Redesigning a nanobody against a DUF1798 domain-containing protein

The target here is a DUF1798 domain-containing protein, a member of a family whose name marks it as a domain of unknown function. The binder is a nanobody, a single antibody domain that usually meets its target through three loops, CDR1, CDR2 and CDR3. Structures and outcomes alike were computed from modelled interfaces, and none was measured in the laboratory.

Target sequence: MLSKENLDLKTYNEKLLRLNEEAESYYINQVRKEGYEPDFFGVVKPFADRVKETSENWKPLAEAFVLKTKPKHLYPIQITHTFDNLEVVAIKSFYPKTGLKKQIETFKSVAFVLNQLNQLLDEEQDTTHH

Starting nanobody: DVQLVESGGGVVQPGGSLRLSCVASGYDTSFYFVGWYRQAPGKEREKVAHILLGVPPYYADSAKGRFTISRDESKNTVYLQMNSLRPEDTAAYYCRAYNPSTNADYWGQGTLVTVSS

Structure prediction before any mutation:
């Protein structure tokens, strides 16, 4: 059974995964279409606000988890980089001039860390059952 | 509070140029979004251009290739350089800025641009 902090972390982590997927889907299916016009106040800002709120709650919990459990392949610097990359996702995903390859790499980088953290949280739960 | 003051409007002939300025003054003028809008008589206000921090400028189709938005952080000023002006560019031009720290959305009073022979 996960601690309250780890349950909250898992909840925020999964929400960030979904937000990252939403941004990628919108980027690929809407933003890159001809005739697309960015709508900062109607679309971008509301999305960015959701990402900011979730990531600000996520970051201190993720940092604390990594510092406490000291997992073999996830370091505090990756939490910081993922936090910074989530800001990129929240904004640049809505602008077609950001470059396809670079933006796709950013989505993948965020997803990699968040999935790795989910796996570590699942392993922590399994360990405490034994 | 924050105030945005536009200037640089006037009367020019077709093919002419104007440089609009938008000066921000007051407490906490760090803006994430700054942009230019315009409203012609009898028409709805429309986007012209905007800058987000860390993102290349956006231009509406009507402005692309003719107008350039820029900012000077040291002067808290946003510019709109308008070249190859046409009669259909005649409008009141408004500056807009958004400050994420205060969640505040500001508009200037407008500056009038008239393009006519």
């Amino acid at each position: 059974m996960l601690s309250k902090e780890n349950l909250d972390l898992k909840t925020y982590n999964e929400k960030l995964l979904r937000l990252n997927e939403e941004a990628e889907s919108y980027y690929i299916n809407q933003v890159r279409k001809e005739g697309y016009e960015p709508d900062f106040f109607g679309v971008v800002k509301p999305f960015a606000d959701r990402v900011k709120e979730t990531s600000e709650n996520w970051k201190p919990l993720a940092e604390a988890f990594v510092l406490k459990t000291k997992p073999k392949h996830l370091y505090p610097i990756q939490i910081t980089h993922t936090f910074d990359n989530l800001e990129v996702v929240a904004i640049k995903s809505f602008y077609p001039k950001t470059g396809l390859k670079k933006q796709i790499e950013t989505f993948k980088s965020v997803a990699f860390v968040l999935n790795q953290l989910n796996q570590l949280l699942d392993e922590e739960q399994d360990t405490t059952h034994h | 509070d924050v105030q945005l003051v536009e200037s640089g409007g006037g009367v020019v002939q077709p093919g002419g140029s104007l440089r609009l300025s938008c000066v921000a003054s007051g407490y906490d003028t760090s803006f994430y979004f700054v942009g230019w809008y315009r409203q012609a008589p009898g028409k709805e206000r429309e986007k012209v251009a905007h800058i987000l921090l860390g993102v290349p400028p956006y231009y509406a189709d009507s402005a692309k290739g003719r107008f350039t938005i820029s900012r000077d952080e040291s002067k808290n000023t946003v510019y709109l350089q308008m070249n190859s002006l046409r009669p259909e560019d005649t409008a009141a031009y408004y500056c807009r800025a958004y400050n994420p720290s205060t969640n505040a959305d500001y508009w200037g009073q407008g500056t009038l641009v008239t393009v006519s022979s």

Residue numbers simply count along each chain as shown. The starting design had no settled position on the target: the model could not place it with confidence, so none of its side chains could be assigned a dependable partner. Its loops mixed aromatic residues, such as Tyr32 and Phe33 in CDR1, with aliphatic ones in CDR2 and a largely polar CDR3. Each design below carried a pair of substitutions and was compared with the current lead, which at the outset was this starting nanobody.

The first design put methionine in place of Tyr32 in CDR1 and valine in place of His50 in CDR2. It was less likely to bind, by the model, and the starting nanobody stayed the lead. Neither the old residues nor the new ones had a reliable position against the target, so the contacts cannot explain the drop. Both changes removed polar groups and left flexible or aliphatic side chains instead.

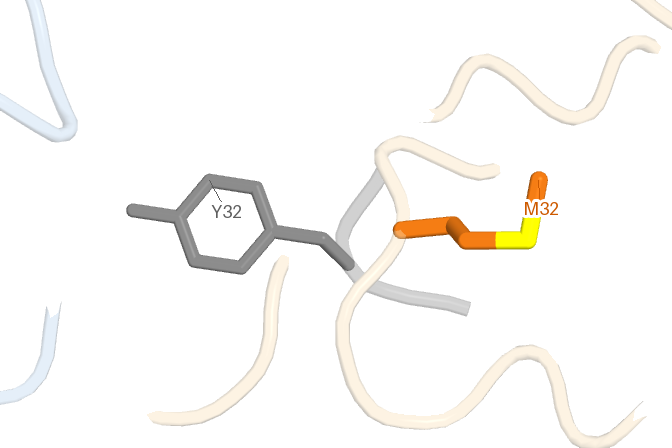
Close-up of methionine in place of Tyr32, with the old side chain in gray, the new one in orange and the old binder laid onto the new pose; target residues are blue in these views, but none is close enough to be drawn here. Dashes in these pictures mark polar contacts in a single prediction; the discussion ignores those that don't recur across predictions.

Next came tryptophan in place of Tyr58 in CDR2 and arginine in place of Pro100 in CDR3. This design scored far above the starting nanobody and became the current lead, with both substitutions carried forward. It also had a confident predicted pose. Arg100 formed salt bridges with the target's Asp49 and Glu87, hydrogen-bonded to the backbone of its Ala48 and lay against its Ile91, while Trp58 rested on the target's Glu37 and Pro38. A likely reason for the gain is that arginine brought a positive charge to an acidic patch, something proline cannot do, though the share owed to Trp58 is unknown.

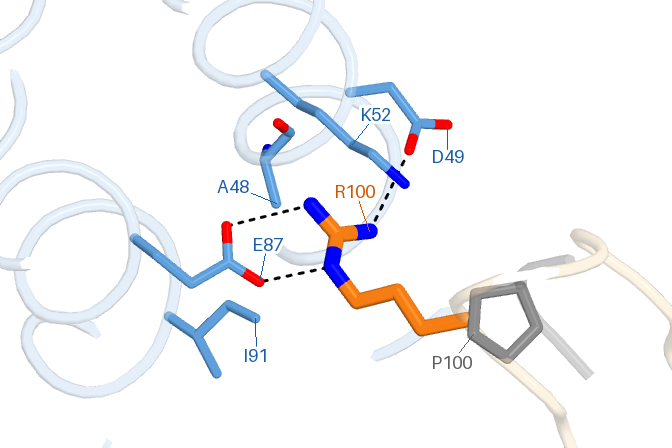
Close-up of arginine in place of Pro100, with the target's Ala48, Asp49, Lys52, Glu87 and Ile91.

The following design paired tryptophan in place of Phe33 in CDR1 with phenylalanine in place of Tyr98 in CDR3. It was less likely to bind, by the model, and was set aside. Residue 33 kept its contact with the target's Phe40 and Phe41, and residue 98 still touched those two and Lys45. The contact lists therefore do not account for the loss. Tryptophan is bulkier than phenylalanine, and Phe98 lacks tyrosine's hydroxyl, but which of these mattered cannot be told.

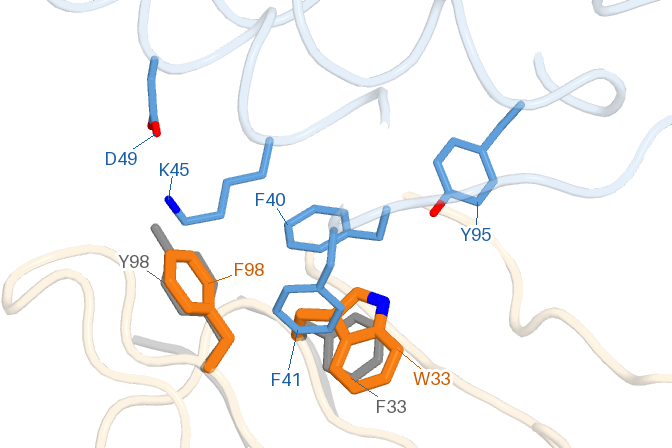
Close-up of phenylalanine in place of Tyr98 and tryptophan in place of Phe33, with the target's Phe40, Phe41, Lys45, Asp49 and Tyr95.

Another design carried tyrosine in place of His50 and methionine in place of Arg100. It scored far below the current lead, which stayed as it was, and its confident pose was gone. In the lead, His50 hydrogen-bonded to the target's Tyr95 and sat against it, while Arg100 held Asp49 and Glu87. Methionine has no charge to offer those acids, which probably contributed, although the histidine was lost at the same time.

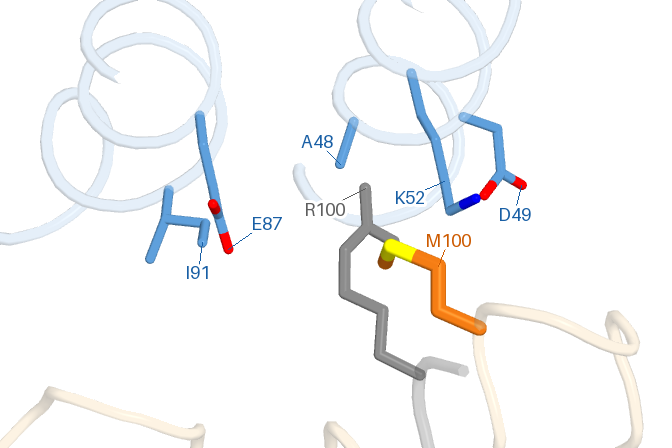
Close-up of methionine in place of Arg100, with the target's Ala48, Asp49, Lys52, Glu87 and Ile91.

Then asparagine took the place of Phe33, and serine the place of Arg96 in CDR3. The pair was expected to hurt binding badly, and the lead did not change. Before the change, Phe33 lay against the target's Phe40 and Phe41, and Arg96 covered Phe41 as well. Afterward, neither position had a trustworthy contact. Small polar side chains are probably poor replacements beside two phenylalanines, but the design does not separate the two losses.

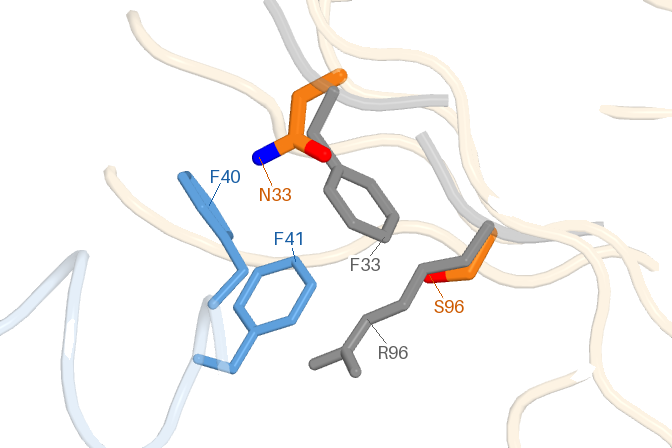
Close-up of asparagine in place of Phe33 and serine in place of Arg96, laid onto the earlier design's pose, with the target's Phe40 and Phe41.

The next design changed CDR2 twice, with valine in place of Leu52 and serine in place of Trp58. It was more likely to bind, by the model, so both substitutions joined the current lead. Val52 kept its predecessor's contacts with the target's Phe40 and Tyr95. Ser58 still touched Pro38 but gave up Glu37, and the backbone of Gly54 lost a hydrogen bond to the target's Lys92. Less contact went with a better score, perhaps because the smaller side chains fitted with less crowding.

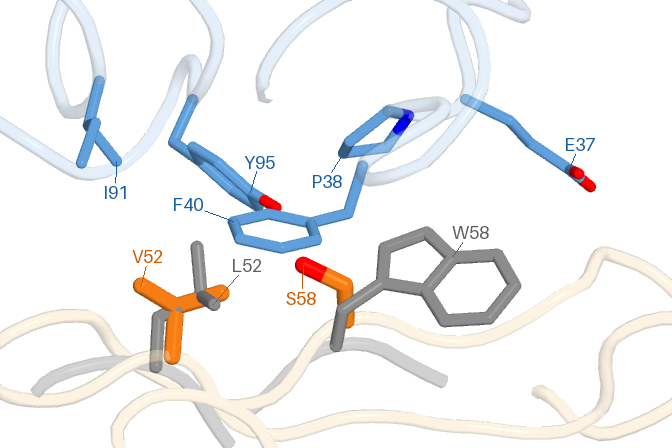
Close-up of valine in place of Leu52 and serine in place of Trp58, with the target's Glu37, Pro38, Phe40, Ile91 and Tyr95.

After that, arginine replaced Tyr59 at the edge of CDR2, and tryptophan replaced Arg96. The model placed this design far below the lead, which was kept. Arg59, like the tyrosine before it, only brushed the target's Glu37. Trp96 reached both Phe40 and Phe41, yet its neighbors shifted: Phe33 left Phe41 for Ile91, and Tyr32 lost Phe40. One plausible reading is that the large tryptophan disturbed the surrounding aromatic contacts.

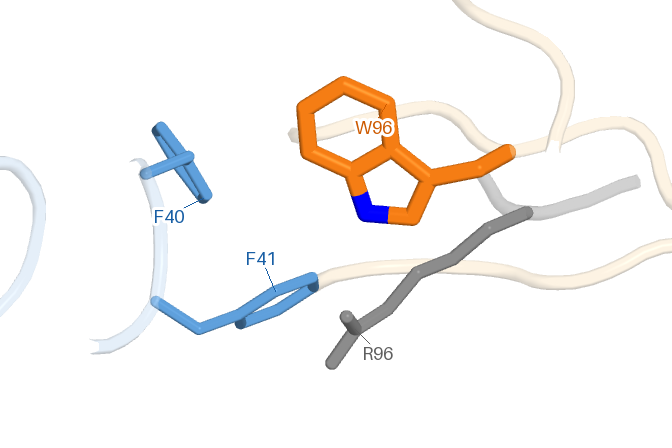
Close-up of tryptophan in place of Arg96, with the target's Phe40 and Phe41.

A further design had serine in place of Gly54 in CDR2 and glycine in place of Tyr98. It was less likely to bind, by the model, and the lead stood. Ser54 did gain a hydrogen bond to the target's Lys92. Gly98, however, made no lasting contact where Tyr98 had covered Phe40, Phe41 and Lys45. The loss of that aromatic side chain probably outweighed the new hydrogen bond.

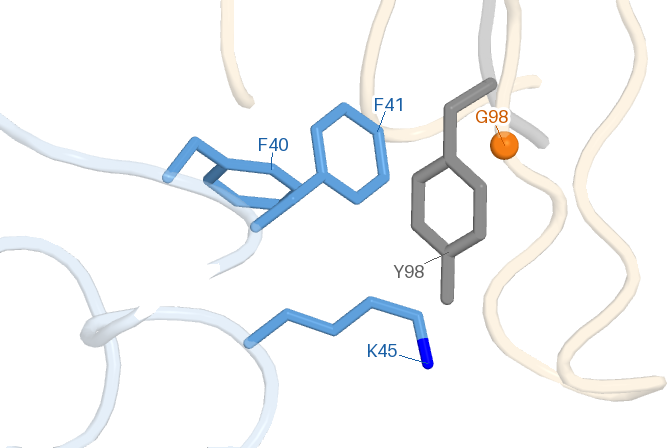
Close-up of glycine in place of Tyr98, with the target's Phe40, Phe41 and Lys45.

Methionine in place of Ser58 was then tried with tyrosine in place of Asp105 in CDR3. This design scored below the current lead and was dropped. On paper it had more to hold on to: Met58 touched the target's Pro38, Tyr95 and Pro96, and Tyr105 met Phe41 and hydrogen-bonded to Lys45. Arg100, though, lost its contact with Ile91. The added contacts do not explain the result, a reminder that more touching is not always better.

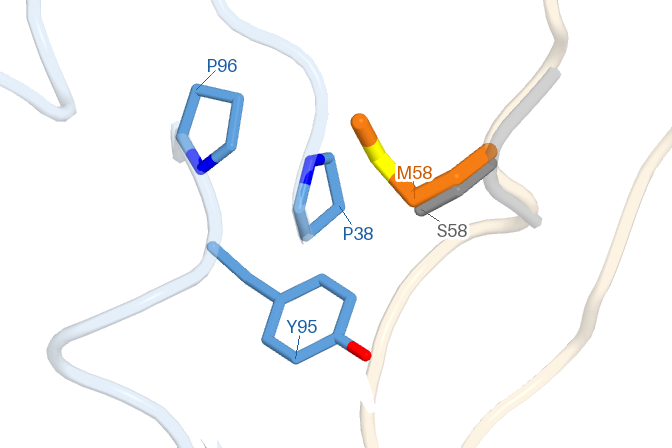
Close-up of methionine in place of Ser58, with the target's Pro38, Tyr95 and Pro96.

Leucine in place of Tyr32 came next, together with aspartate in place of Asn103 in CDR3. The model rated this design more likely to bind, and both substitutions were carried into the current lead. Leu32 kept the contact with the target's Phe40 but not the one with Ile91. At 103, a hydrogen bond to Lys45 became a salt bridge, although the new acid also sat near the target's Asp49, a like charge. Pairing opposite charges at Lys45 may have helped, but leucine's share cannot be separated.

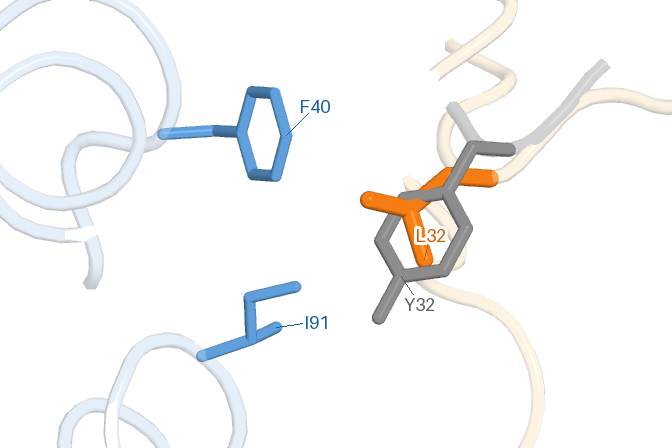
Close-up of leucine in place of Tyr32, with the target's Phe40 and Ile91.

The next pair was isoleucine in place of Val55 in CDR2 and leucine in place of Thr102 in CDR3. By the model it was about as likely to bind as the lead, so the lead was left unchanged. Ile55 lay against the target's Lys92 and Tyr95 just as valine had, and residue 102 had no steady contact in either form. Similar aliphatic side chains making the same contacts fit with a level result.

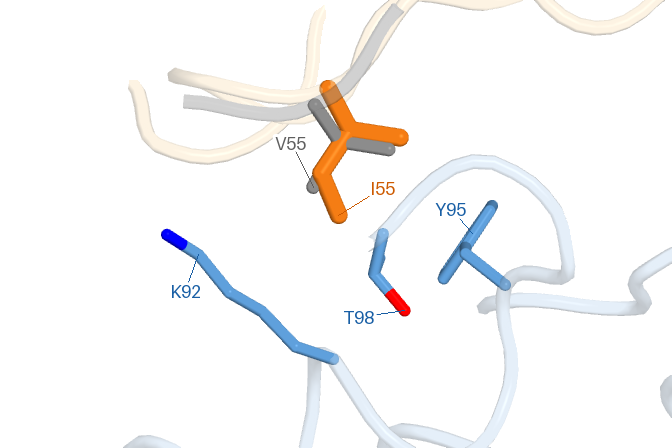
Close-up of isoleucine in place of Val55, with the target's Lys92, Tyr95 and Thr98.

Tryptophan in place of Tyr59 was combined with leucine in place of Asp103. The design was expected to hurt binding, and the lead remained. Trp59 made only marginal contact with the target's Glu37 and Lys97, and the backbone of the binder's Asp61 lost its hydrogen bond to Glu37. Leu103 had no steady contact at all. An uncharged side chain cannot form the salt bridge with Lys45, which is a reasonable explanation for at least part of the drop.

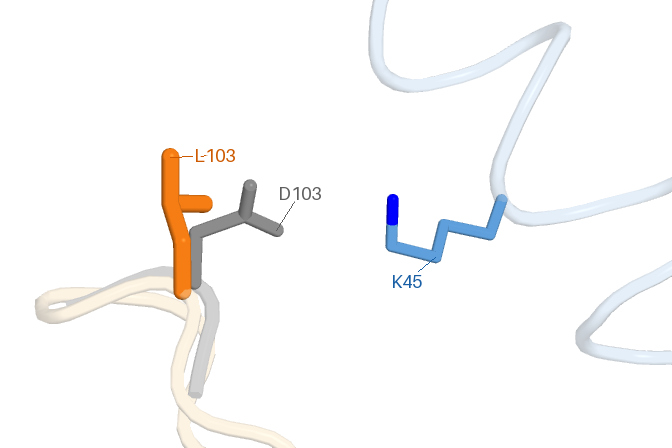
Close-up of leucine in place of Asp103, with the target's Lys45.

Glutamate in place of Val55 then appeared alongside histidine in place of Arg96. It scored far below the lead and was not kept. Glu55 held on to the target's Tyr95 and gained a hydrogen bond to Thr98, but it no longer lay against Lys92 and formed no salt bridge with it. His96 still touched Phe41. Placing a charge where an aliphatic side chain had packed may have been costly, though the change at 96 could share the blame.

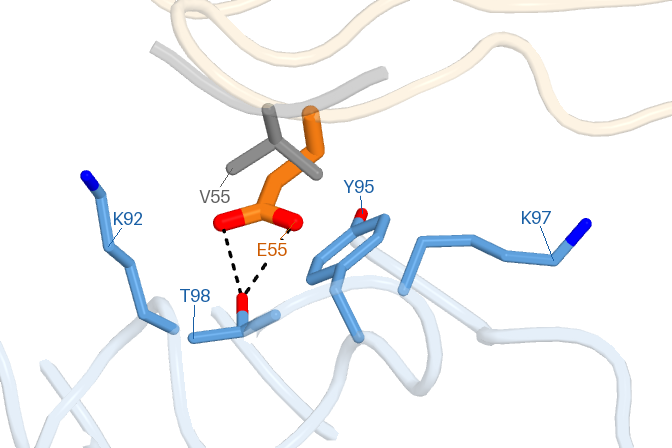
Close-up of glutamate in place of Val55, with the target's Lys92, Tyr95, Lys97 and Thr98.

Another design placed valine at Phe33 and isoleucine at Arg100. By the model it was far less likely to bind, its confident pose disappeared, and the lead was retained. Gone were the aromatic contact with the target's Phe40 and Phe41 and the salt bridges with Asp49 and Glu87. Isoleucine cannot replace arginine's charge, and valine is smaller than phenylalanine and not aromatic; either loss could have contributed.

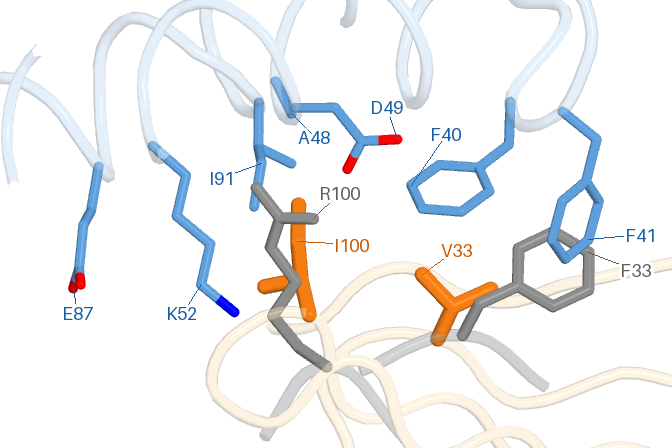
Close-up of isoleucine in place of Arg100 and valine in place of Phe33, with the target's Phe40, Phe41, Ala48, Asp49, Lys52, Glu87 and Ile91.

Tryptophan in place of Leu32 followed, with tyrosine in place of Ser58. This design scored below the lead, which kept its place. Trp32 touched the target's Phe40, Ala48 and Ile91, more than leucine had reached, and Tyr58 stayed on Pro38. Asp61's backbone hydrogen bond to Glu37 was lost. Extra bulk at the two positions may have strained the fit, but the contacts alone do not settle it.

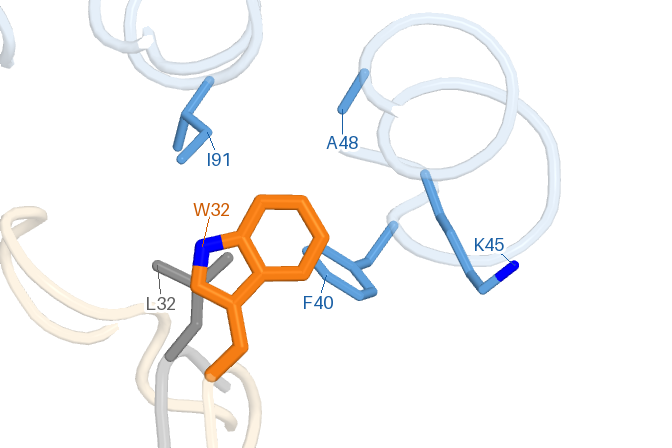
Close-up of tryptophan in place of Leu32, with the target's Phe40, Lys45, Ala48 and Ile91.

The last design combined isoleucine in place of Phe33 with the same tyrosine in place of Ser58. It was expected to hurt binding severely, so the lead stood. Ile33 kept the target's Phe40 but lost Phe41. Elsewhere, His50 lost its hydrogen bond to Tyr95, Val52 its contact with Phe40, and Asp61's backbone its bond to Glu37. Isoleucine lacks the aromatic ring that faced the two phenylalanines, a likely part of the problem.

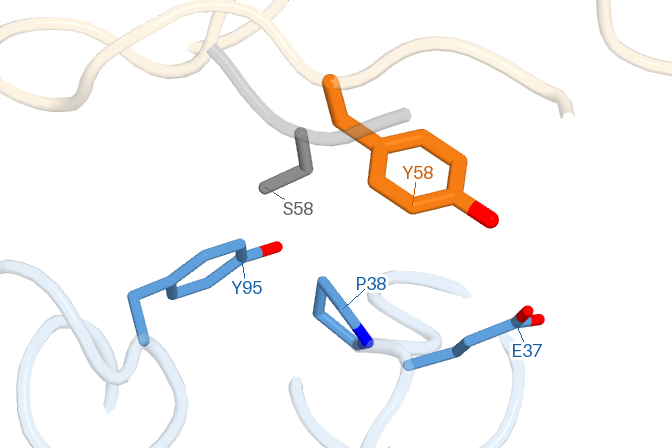
Close-up of tyrosine in place of Ser58, with the target's Glu37, Pro38 and Tyr95.

The best design overall was therefore the one that introduced Leu32 and Asp103, on top of Val52, Ser58 and Arg100. It scored far above the starting nanobody, with a confident predicted interface.

Final nanobody: DVQLVESGGGVVQPGGSLRLSCVASGYDTSFLFVGWYRQAPGKEREKVAHIVLGVPPSYADSAKGRFTISRDESKNTVYLQMNSLRPEDTAAYYCRAYNRSTDADYWGQGTLVTVSS

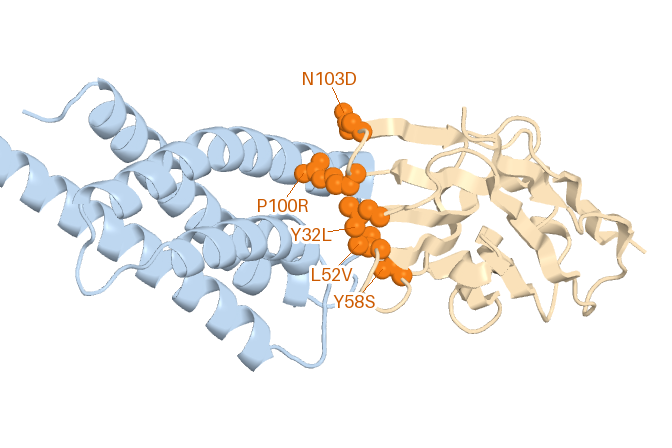
The whole final complex, with the target in pale blue, the binder in pale orange and the side chains that differ from the start shown as orange spheres.

What the predictions favor is a binder that meets two neighboring features of this target: an aromatic patch around Phe40 and Phe41, and a charged stretch containing Lys45, Asp49 and Glu87. At binder position 100 they favor arginine, for the acids; methionine and isoleucine there both came with a lost pose, though each had a partner change. Position 103 seems to suit aspartate, opposite Lys45, rather than leucine.

For the aromatic patch, phenylalanine at 33 is the safest choice: every replacement tried, whether larger, smaller or polar, went with a lower score. Tyrosine at 98 and arginine at 96 also look worth keeping, although their replacements were never tested alone. In CDR2, the predictions favor histidine at 50, beside Tyr95, and a small aliphatic residue at 55, where valine and isoleucine appeared interchangeable and glutamate did not fit. Valine at 52, serine at 58 and leucine at 32 belong to the best design, but their separate contributions remain unclear.

The things to avoid are uncharged side chains at 100 and 103, polar ones at 33, and bulk added at 32 or 58 merely to gain contact. Several designs touched more of the target and still scored lower.